Target, 3-hydroxyacyl-ACP dehydratase from unclassified Motilimonas: MTDYPELIHTKIINEHQAELSLTMPTSLRYFDGHFAASPILPGVAQIEFVMFYGRTVLLLDRTFAGMEVIKFQQLIKPDTQIQLDLKFDPSKSKLYFCYHSDQGLHASGRILLS

Starting nanobody, numbered sequentially along the chain: DVQLVESGGGVVQPGGSLRLSCVASGYPVSGFASGWYRQAPGKEREKVAHIISDGQIVYADSAKGRFTISRDESKNTVYLQMNSLRPEDTAAYYCRAVPASTAVSYWGQGTLVTVSS

Backbone model:
């Protein structure tokens, strides 16, 4: 069981912006029991990964304070190749995120940081 | 646990150079993102530069062209080479490490840099 996606490639755009290429391995613990015959990445895991990469790629040192405009458009299944776009706005203290693939938009939103 | 020890601070004249070192123990530097931060009296702490685990580097605007972040895996050390120092660079400088596996943040105790004429 693993706790985080497989990070294939990181593209640093600038101090506040990065684009990540991920796969969601079948061993990812969030698939265990969710759901047995049809594993699906839960929304809470998608948010946790945004915070994780905000810390490890953008080196954000602010804490989760809320979220807004969260949309889940398409499911994320095991072994899916997913792009995660991150953009931090320091003046508003918001971390914008977008999960997308060759099948279109999967999820998007804004995390409020303090 | 990761432990970070900074050194290399001191007093230097404007236009001078200093190299800060951050020796890590408990985790290899190739396995974490690391950065240098500074805090001047009366100001908020700000990031100066960082390097992610795959080696890509990001600089704050105030550091571009004058400062270079690097790491040496054989010494398990992260460096900040500071050139063309200005009085505005006077601050306590802190090393930070964020292991790519956990995202837990570790900080050094800091090293003081004073740029005075």
């Amino acid at each position: 069981m693993t706790d985080y996606p497989e990070l294939i490639h990181t593209k640093i755009i600038n101090e506040h912006q990065a684009e990540l290429s991920l796969t969601m391995p079948t061993s990812l613990r969030y698939f265990d029991g969710h759901f047995a015959a049809s594993p699906i990445l839960p929304g809470v895991a998608q948010i946790e990964f945004v915070m994780f990469y905000g810390r490890t790629v953008l080196l954000l040192d602010r804490t989760f304070a809320g979220m807004e405009v969260i949309k889940f458009q398409q499911l994320i299944k095991p072994d899916t190749q997913i792009q995660l776009d991150l953009k931090f706005d320091p003046s508003k203290s918001k971390l914008y995120f977008c999960y997308h693939s060759d099948q279109g938009l999967h999820a998007s939103g804004r995390i409020l940081l303090s | 646990d990761v432990q970070l020890v900074e050194s290399g601070g001191g007093v230097v004249q404007p236009g001078g150079s200093l190299r800060l070192s951050c020796v890590a123990s408990g985790y290899p530097v190739s396995g974490f993102a690391s950065g240098w931060y500074r805090q001047a009296p009366g100001k908020e702490r700000e990031k100066v530069a960082h390097i992610i685990s795959d080696g890509q580097i990001v600089y704050a605007d105030s550091a571009k062209g004058r400062f270079t972040i690097s790491r040496d895996e054989s010494k398990n050390t992260v460096y900040l080479q500071m050139n063309s120092l200005r009085p505005e660079d006077t601050a306590a400088y802190y090393c930070r490490a964020v292991p790519a596996s956990t995202a837990v943040s570790y900080w050094g105790q800091g090293t003081l840099v004073t740029v005075s004429s």

All structures and binding outcomes here come from computed predictions of the interface, and none is measured.

## Candidate 1

V58→K is expected to be a much weaker binder than the parent, the best design so far. In the parent, V58 of CDR2 rests against target I12 and E15. Lysine could in principle pair with E15, but the candidate has no reliable predicted pose. A long, charged side chain may fit poorly beside the nonpolar I12.

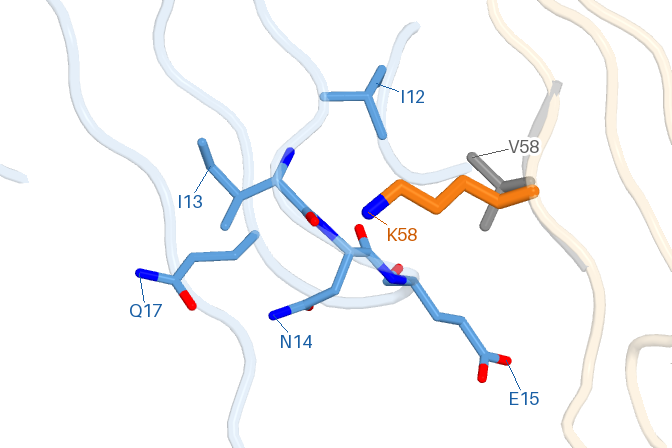
V58→K laid onto the parent's pose near target I12, N14 and E15, with the old side chain gray, the new one orange and target residues blue. Each close-up shows one of several predicted models, with close polar atoms joined by dashes; the description keeps to bonds found in a majority of the models.

## Candidate 2

With I52→M + R96→D + A100→S, predicted binding is much weaker, and the pose becomes uncertain. The parent's I52 lies against target T10, I12 and V57, while R96 in CDR3 hydrogen-bonds to the backbone of target L59 and L60 and contacts target D61. Aspartate cannot donate those bonds and could repel D61. Binder A100 is peripheral, but the three effects cannot be separated.

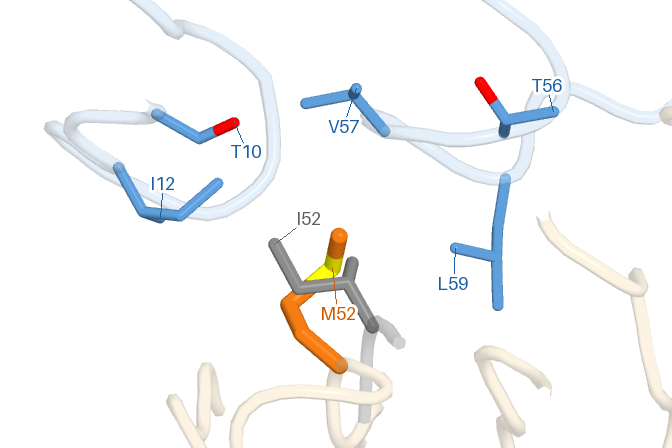
I52→M beside target T10, I12 and V57.

## Candidate 3

S105→A leaves expected binding about the same. Neither serine nor alanine at this CDR3 position makes a lasting contact with the target, so the hydroxyl appears dispensable. The starting design remains the parent.

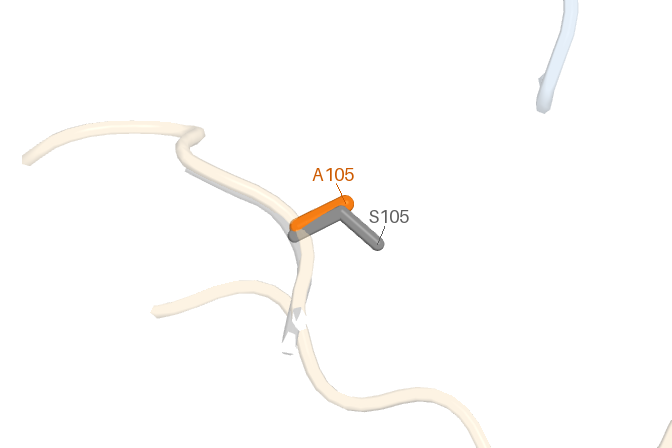
S105→A, with no target residue close enough to be drawn.

## Candidate 4

H50→M + V58→Y + R96→W is expected to be a far weaker binder, with no dependable pose. The parent's H50 hydrogen-bonds to the backbone of target V57 and lies against L58 and L59. Methionine cannot make that bond, tryptophan lacks arginine's charge and multiple donors, and tyrosine needs more room than valine. Any of these could contribute.

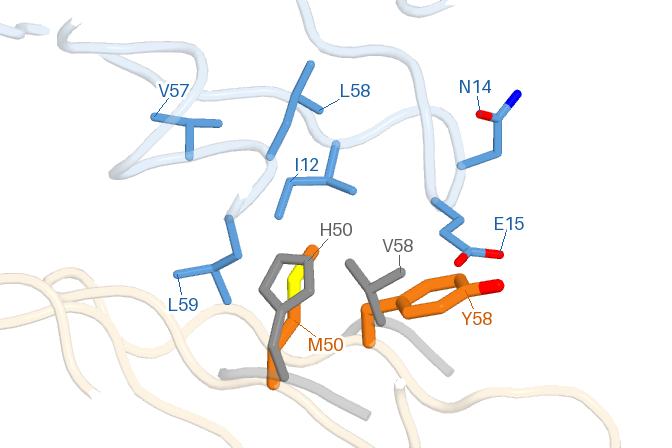
V58→Y and H50→M near target I12, E15, V57, L58 and L59.

## Candidate 5

V58→A + S105→A is expected to be a stronger binder and becomes the parent. Binder A58 keeps the contact with target E15 and gives up the one with I12, while A105 stays off the interface. Because S105→A alone is neutral, the gain probably comes from position 58. A smaller side chain may let its neighbors settle closer: binder H50 now also touches E15, and Q56 bonds to the backbone of I12.

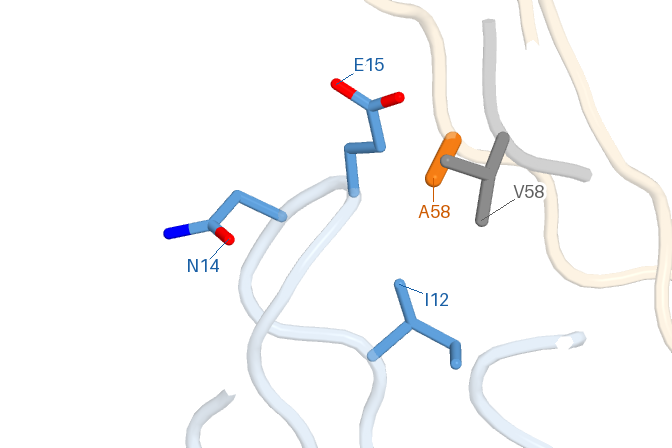
V58→A beside target I12, N14 and E15.

## Candidate 6

I52→L makes for a much weaker predicted binder that cannot be placed reliably on the target. Leucine matches isoleucine in size and hydrophobicity but branches one carbon farther from the backbone. The surface formed by target T10, I12 and V57 therefore seems to select for shape as well as nonpolar character.

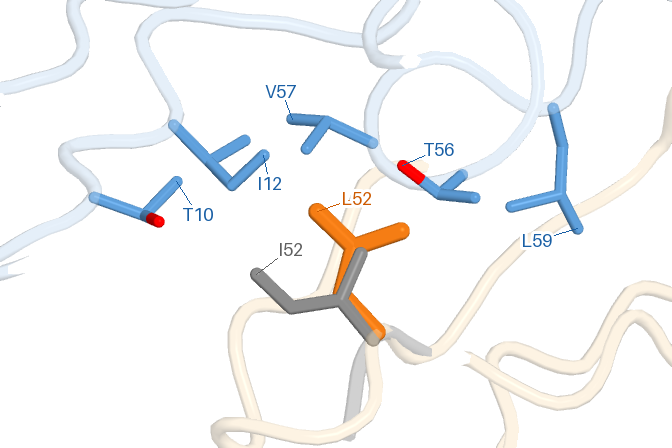
I52→L laid onto the parent's pose, near target T10, I12 and V57.

## Candidate 7

For I52→M + R96→Y, the expectation is far weaker binding, and no clear pose emerges. Methionine lacks the branched shape that fits against target T10, I12 and V57. Tyrosine is unlikely to reproduce arginine's bonds to the backbone of target L59 and L60. Neither replacement is tested alone.

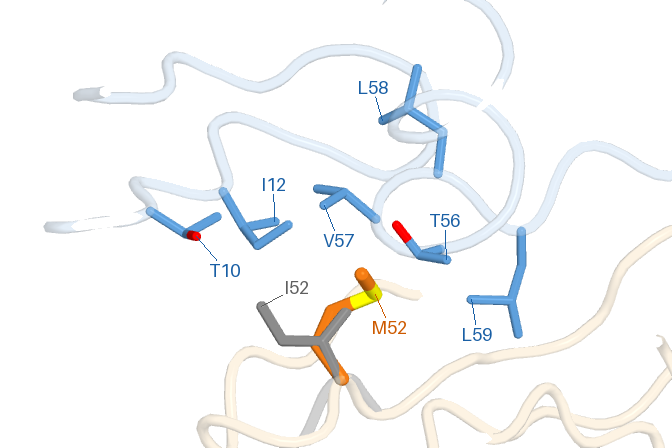
I52→M laid onto the parent's pose, near target T10, I12 and V57.

## Candidate 8

H50→Y + Y59→N + A103→V is expected to bind much more weakly. Binder Y50 retains histidine's contacts and adds side-chain packing with target V57, and binder N59 remains marginal. In CDR3, V103 keeps target R55 but loses F52. The binder's D61 gains a backbone hydrogen bond to target E15, which also puts like charges close together. That repulsion or the lost F52 contact may outweigh the additions.

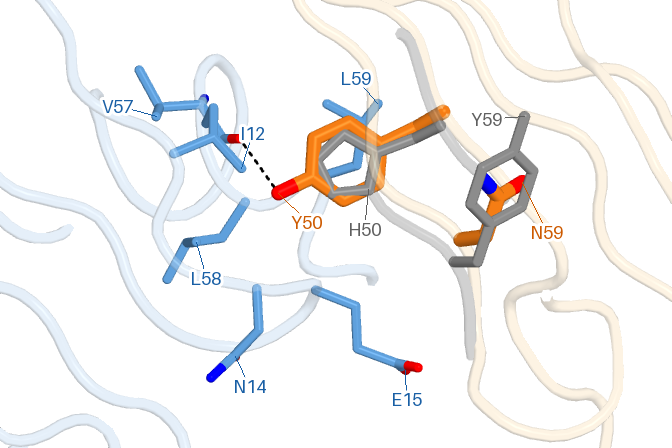
H50→Y and Y59→N near target E15, V57, L58 and L59.

## Candidate 9

F32→M + A58→V gives a weaker expected binder. Binder position 32, in CDR1, has no stable target contact with either residue. Valine regains target I12, but binder Q56 loses its bond to the I12 backbone and binder D61 approaches the like-charged target E15. Packing against target L59 shifts from binder A33 to Y37. The result is consistent with a preference for alanine at 58, although F32→M may contribute.

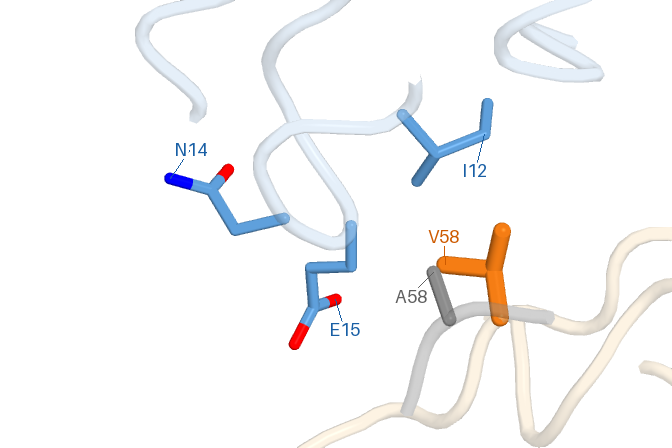
A58→V beside target I12, N14 and E15.

## Candidate 10

H50→R is expected to be a much weaker binder. Arginine preserves the bond to the backbone of target V57 and the contacts with E15, L58 and L59, and it adds a bond to the E15 backbone. These contacts do not explain the decline. One possibility is the cost of confining a long, charged side chain next to two leucines.

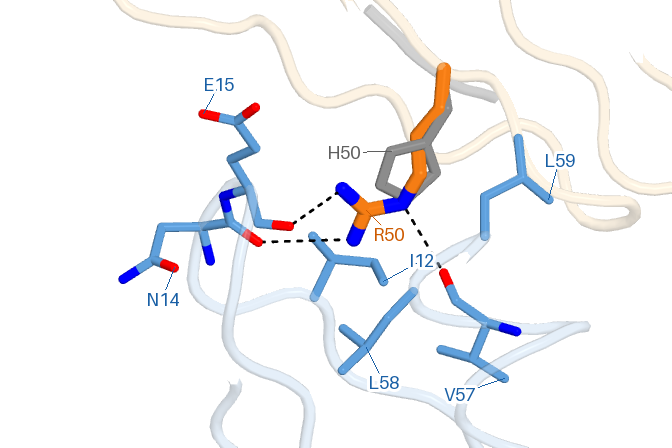
H50→R among target E15, V57, L58 and L59.

## Candidate 11

With S34→M + Q56→W, expected binding falls sharply. Binder position 34 only grazes target L59 before and after. The parent's Q56 hydrogen-bonds to the backbone of target T10 and I12, in a strand. Tryptophan spreads over T10, K11 and I12 but keeps only the T10 bond. Broader packing may be a poor substitute for the amide's pairing, though M34 could also be responsible.

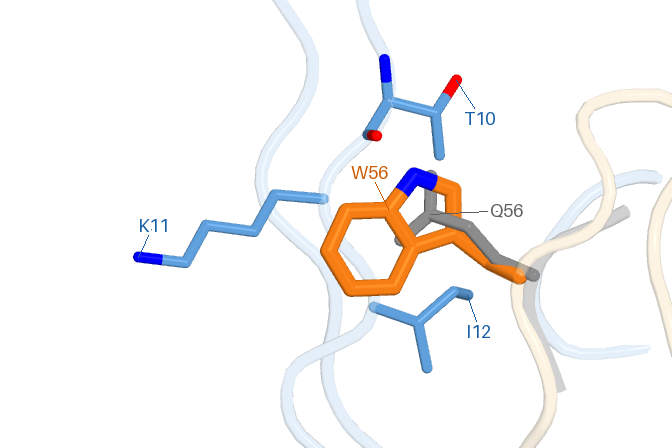
Q56→W against target T10, K11 and I12.

## Candidate 12

S101→D + A103→L yields a far weaker predicted binder. Binder D101 loses serine's faint contact with target Y4 and F52. The parent's A103 sits against both F52 and R55 of a target helix, whereas leucine keeps only F52. Binder V98 gains contact with target L59, suggesting that CDR3 shifts, perhaps to accommodate the larger side chain.

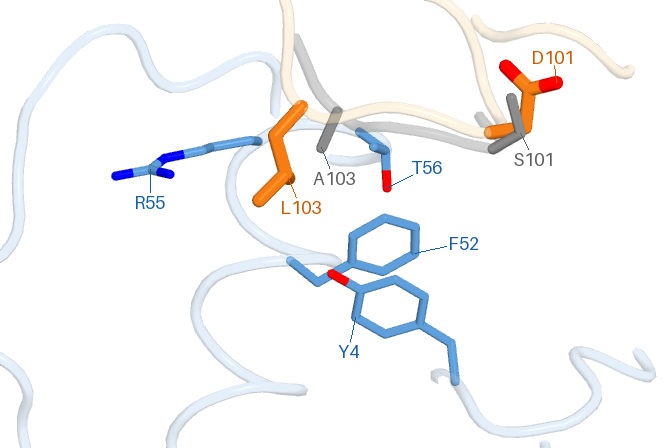
A103→L and S101→D near target Y4, F52, R55 and T56.

## Candidate 13

S53→V is expected to be a stronger binder and is carried forward. Neither residue at this CDR2 position holds a contact with the target, so the contacts offer no explanation. Valine might act indirectly by shaping the loop that presents binder I52 and Q56.

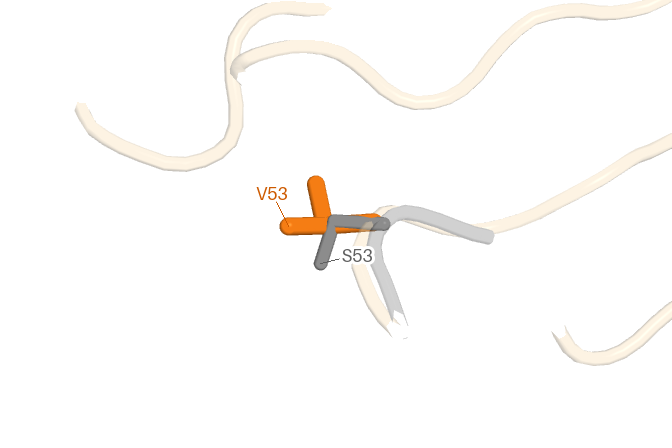
S53→V, with no target residue close enough to be drawn.

## Candidate 14

A58→N + R96→N + V98→W is predicted to bind far more weakly, and its pose is unresolved. Asparagine is larger than alanine beside target E15, and at binder position 96 it is probably too short to bridge the backbone of target L59 and L60. Tryptophan adds considerable bulk where V98 meets target T56. The individual costs are unknown.

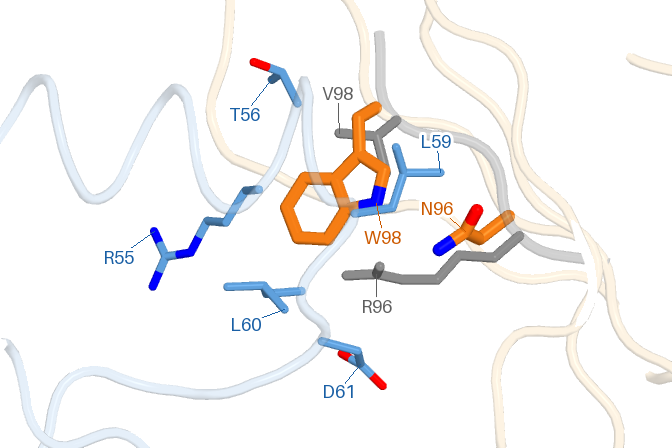
V98→W and R96→N near target R55, T56, L59, L60 and D61.

## Candidate 15

G35→L + Q56→K is expected to be a much weaker binder, lacking a trustworthy pose. Binder G35 lies at the margin of target L59, where leucine could crowd the interface. Lysine can donate hydrogen bonds but cannot accept them as glutamine does, which may disrupt pairing with the backbone of target T10 and I12.

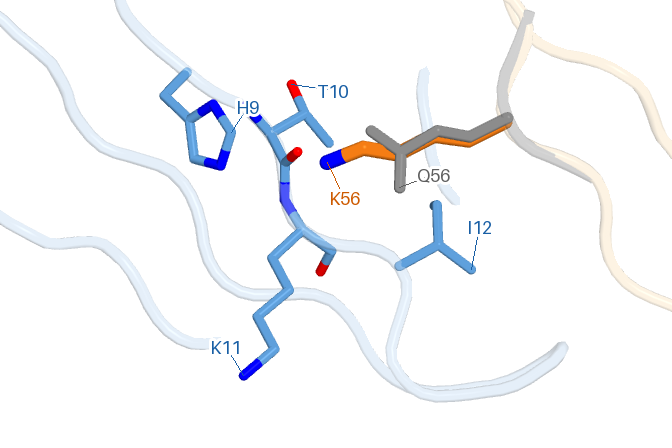
Q56→K laid onto the parent's pose, near target T10, K11 and I12.

## Candidate 16

F32→L + I57→T + P99→I gives a stronger expected binder, and all three replacements pass into the parent. Binder L32 stays clear of the target, while T57 and I99 only brush target I12 and T56, respectively, as their predecessors do. The contacts do not account for the gain. Altered loop conformation is plausible, especially with proline removed from CDR3, but no single replacement can be credited.

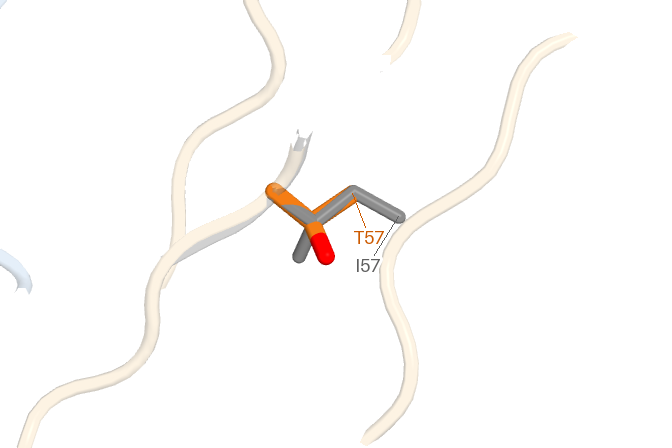
I57→T, with no target residue close enough to be drawn.

## Candidate 17

With R96→K + V98→Y + A103→R, the design is expected to be a weaker binder. Binder K96 forms a salt bridge with target D61 and keeps the L60 backbone bond, but meets L59 without a hydrogen bond. Binder Y98 contacts target R55 as well as T56, and R103 trades F52 and R55 for a hydrogen bond to Y4.

Elsewhere, binder Y37, A60 and A100 gain contacts with target D61, E15 and F52, respectively, while binder A33 loses L59. The additions apparently fail to offset the losses around target L59 and the helix.

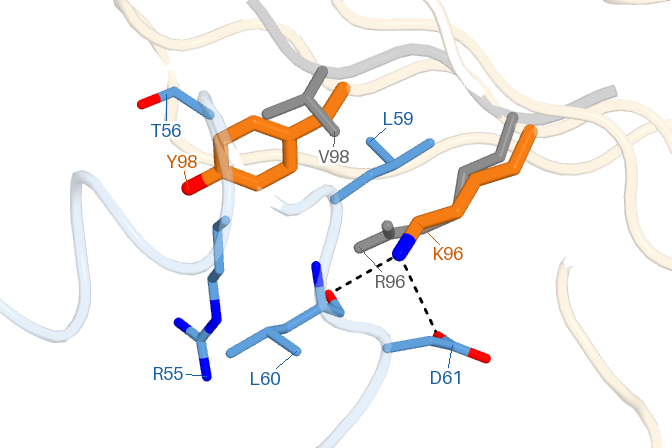
R96→K and V98→Y near target R55, T56, L59, L60 and D61.

## Candidate 18

T102→K leaves predicted binding essentially unchanged, and the parent is kept. Threonine skims target Y4 and F52, lysine skims only F52, and binder V98 loses its contact with target T56. This edge of CDR3 seems to tolerate a long, charged side chain without benefiting from it.

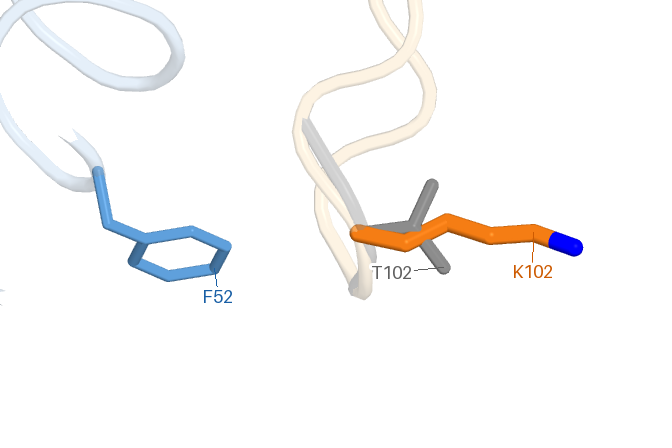
T102→K near target F52.

## Candidate 19

V53→A + S101→A + A103→G is expected to bind about as well as the parent and is not adopted. Binder A53 remains away from the target, and A101 stays marginal to target Y4 and F52. Glycine exchanges packing against target F52 and R55 for a backbone hydrogen bond to R55, while binder A33 and V98 gain contacts with target T56 and R55, respectively. These changes may roughly balance.

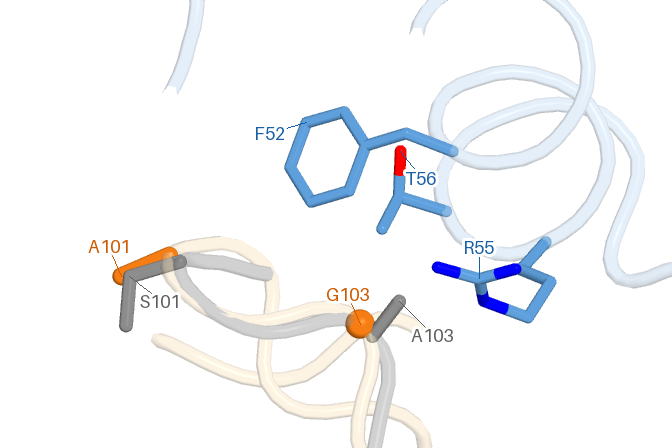
A103→G and S101→A near target F52, R55 and T56.

## Final design and target preferences

The best design is candidate 16, which carries F32→L + S53→V + I57→T + V58→A + P99→I + S105→A and is expected to be a much stronger binder than the start, with a confidently modelled interface.

Final sequence: DVQLVESGGGVVQPGGSLRLSCVASGYPVSGLASGWYRQAPGKEREKVAHIIVDGQTAYADSAKGRFTISRDESKNTVYLQMNSLRPEDTAAYYCRAVIASTAVAYWGQGTLVTVSS

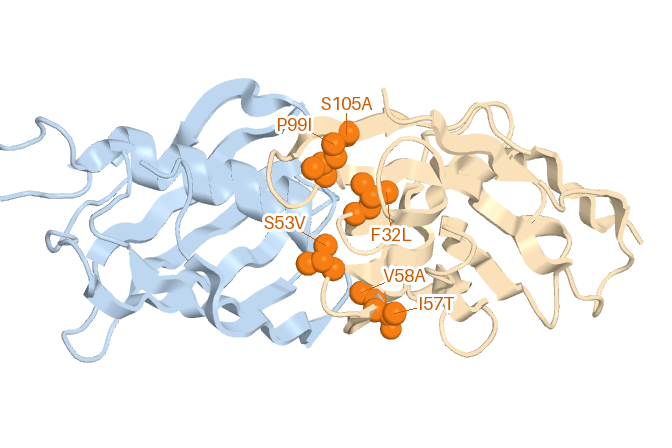
The final complex, with the target pale blue, the binder pale orange and side chains that differ from the start as orange spheres.

The predictions favor a binder that hydrogen-bonds to the target's exposed backbone from V57 to L60. Binder H50 bonds to V57, K47 to L58, Y37 to L59, and R96 to L59 and L60, while A33 lies against L59 and W107 against target D61. A compact polar ring appears best at 50, where arginine alone is strongly disfavored. Arginine's reach and multiple donors appear to suit 96, although it is only ever replaced in combination.

On the target strand, the predictions favor isoleucine at binder position 52, against T10, I12 and V57, and a glutamine amide at 56 for the backbone of T10 and I12. Beside target E15, binder position 58 does best with alanine. At the target helix, they favor valine at 98 against T56 and a very small residue at 103 against F52 and R55, though the evidence comes from combined replacements.

The changes to avoid are a differently shaped side chain at 52, added bulk at 58 or 103, and loss of backbone hydrogen bonds. Extra contacts do not by themselves improve predicted binding. The gains come instead from trimming position 58 and from varying loop residues at or beyond the edge of the interface.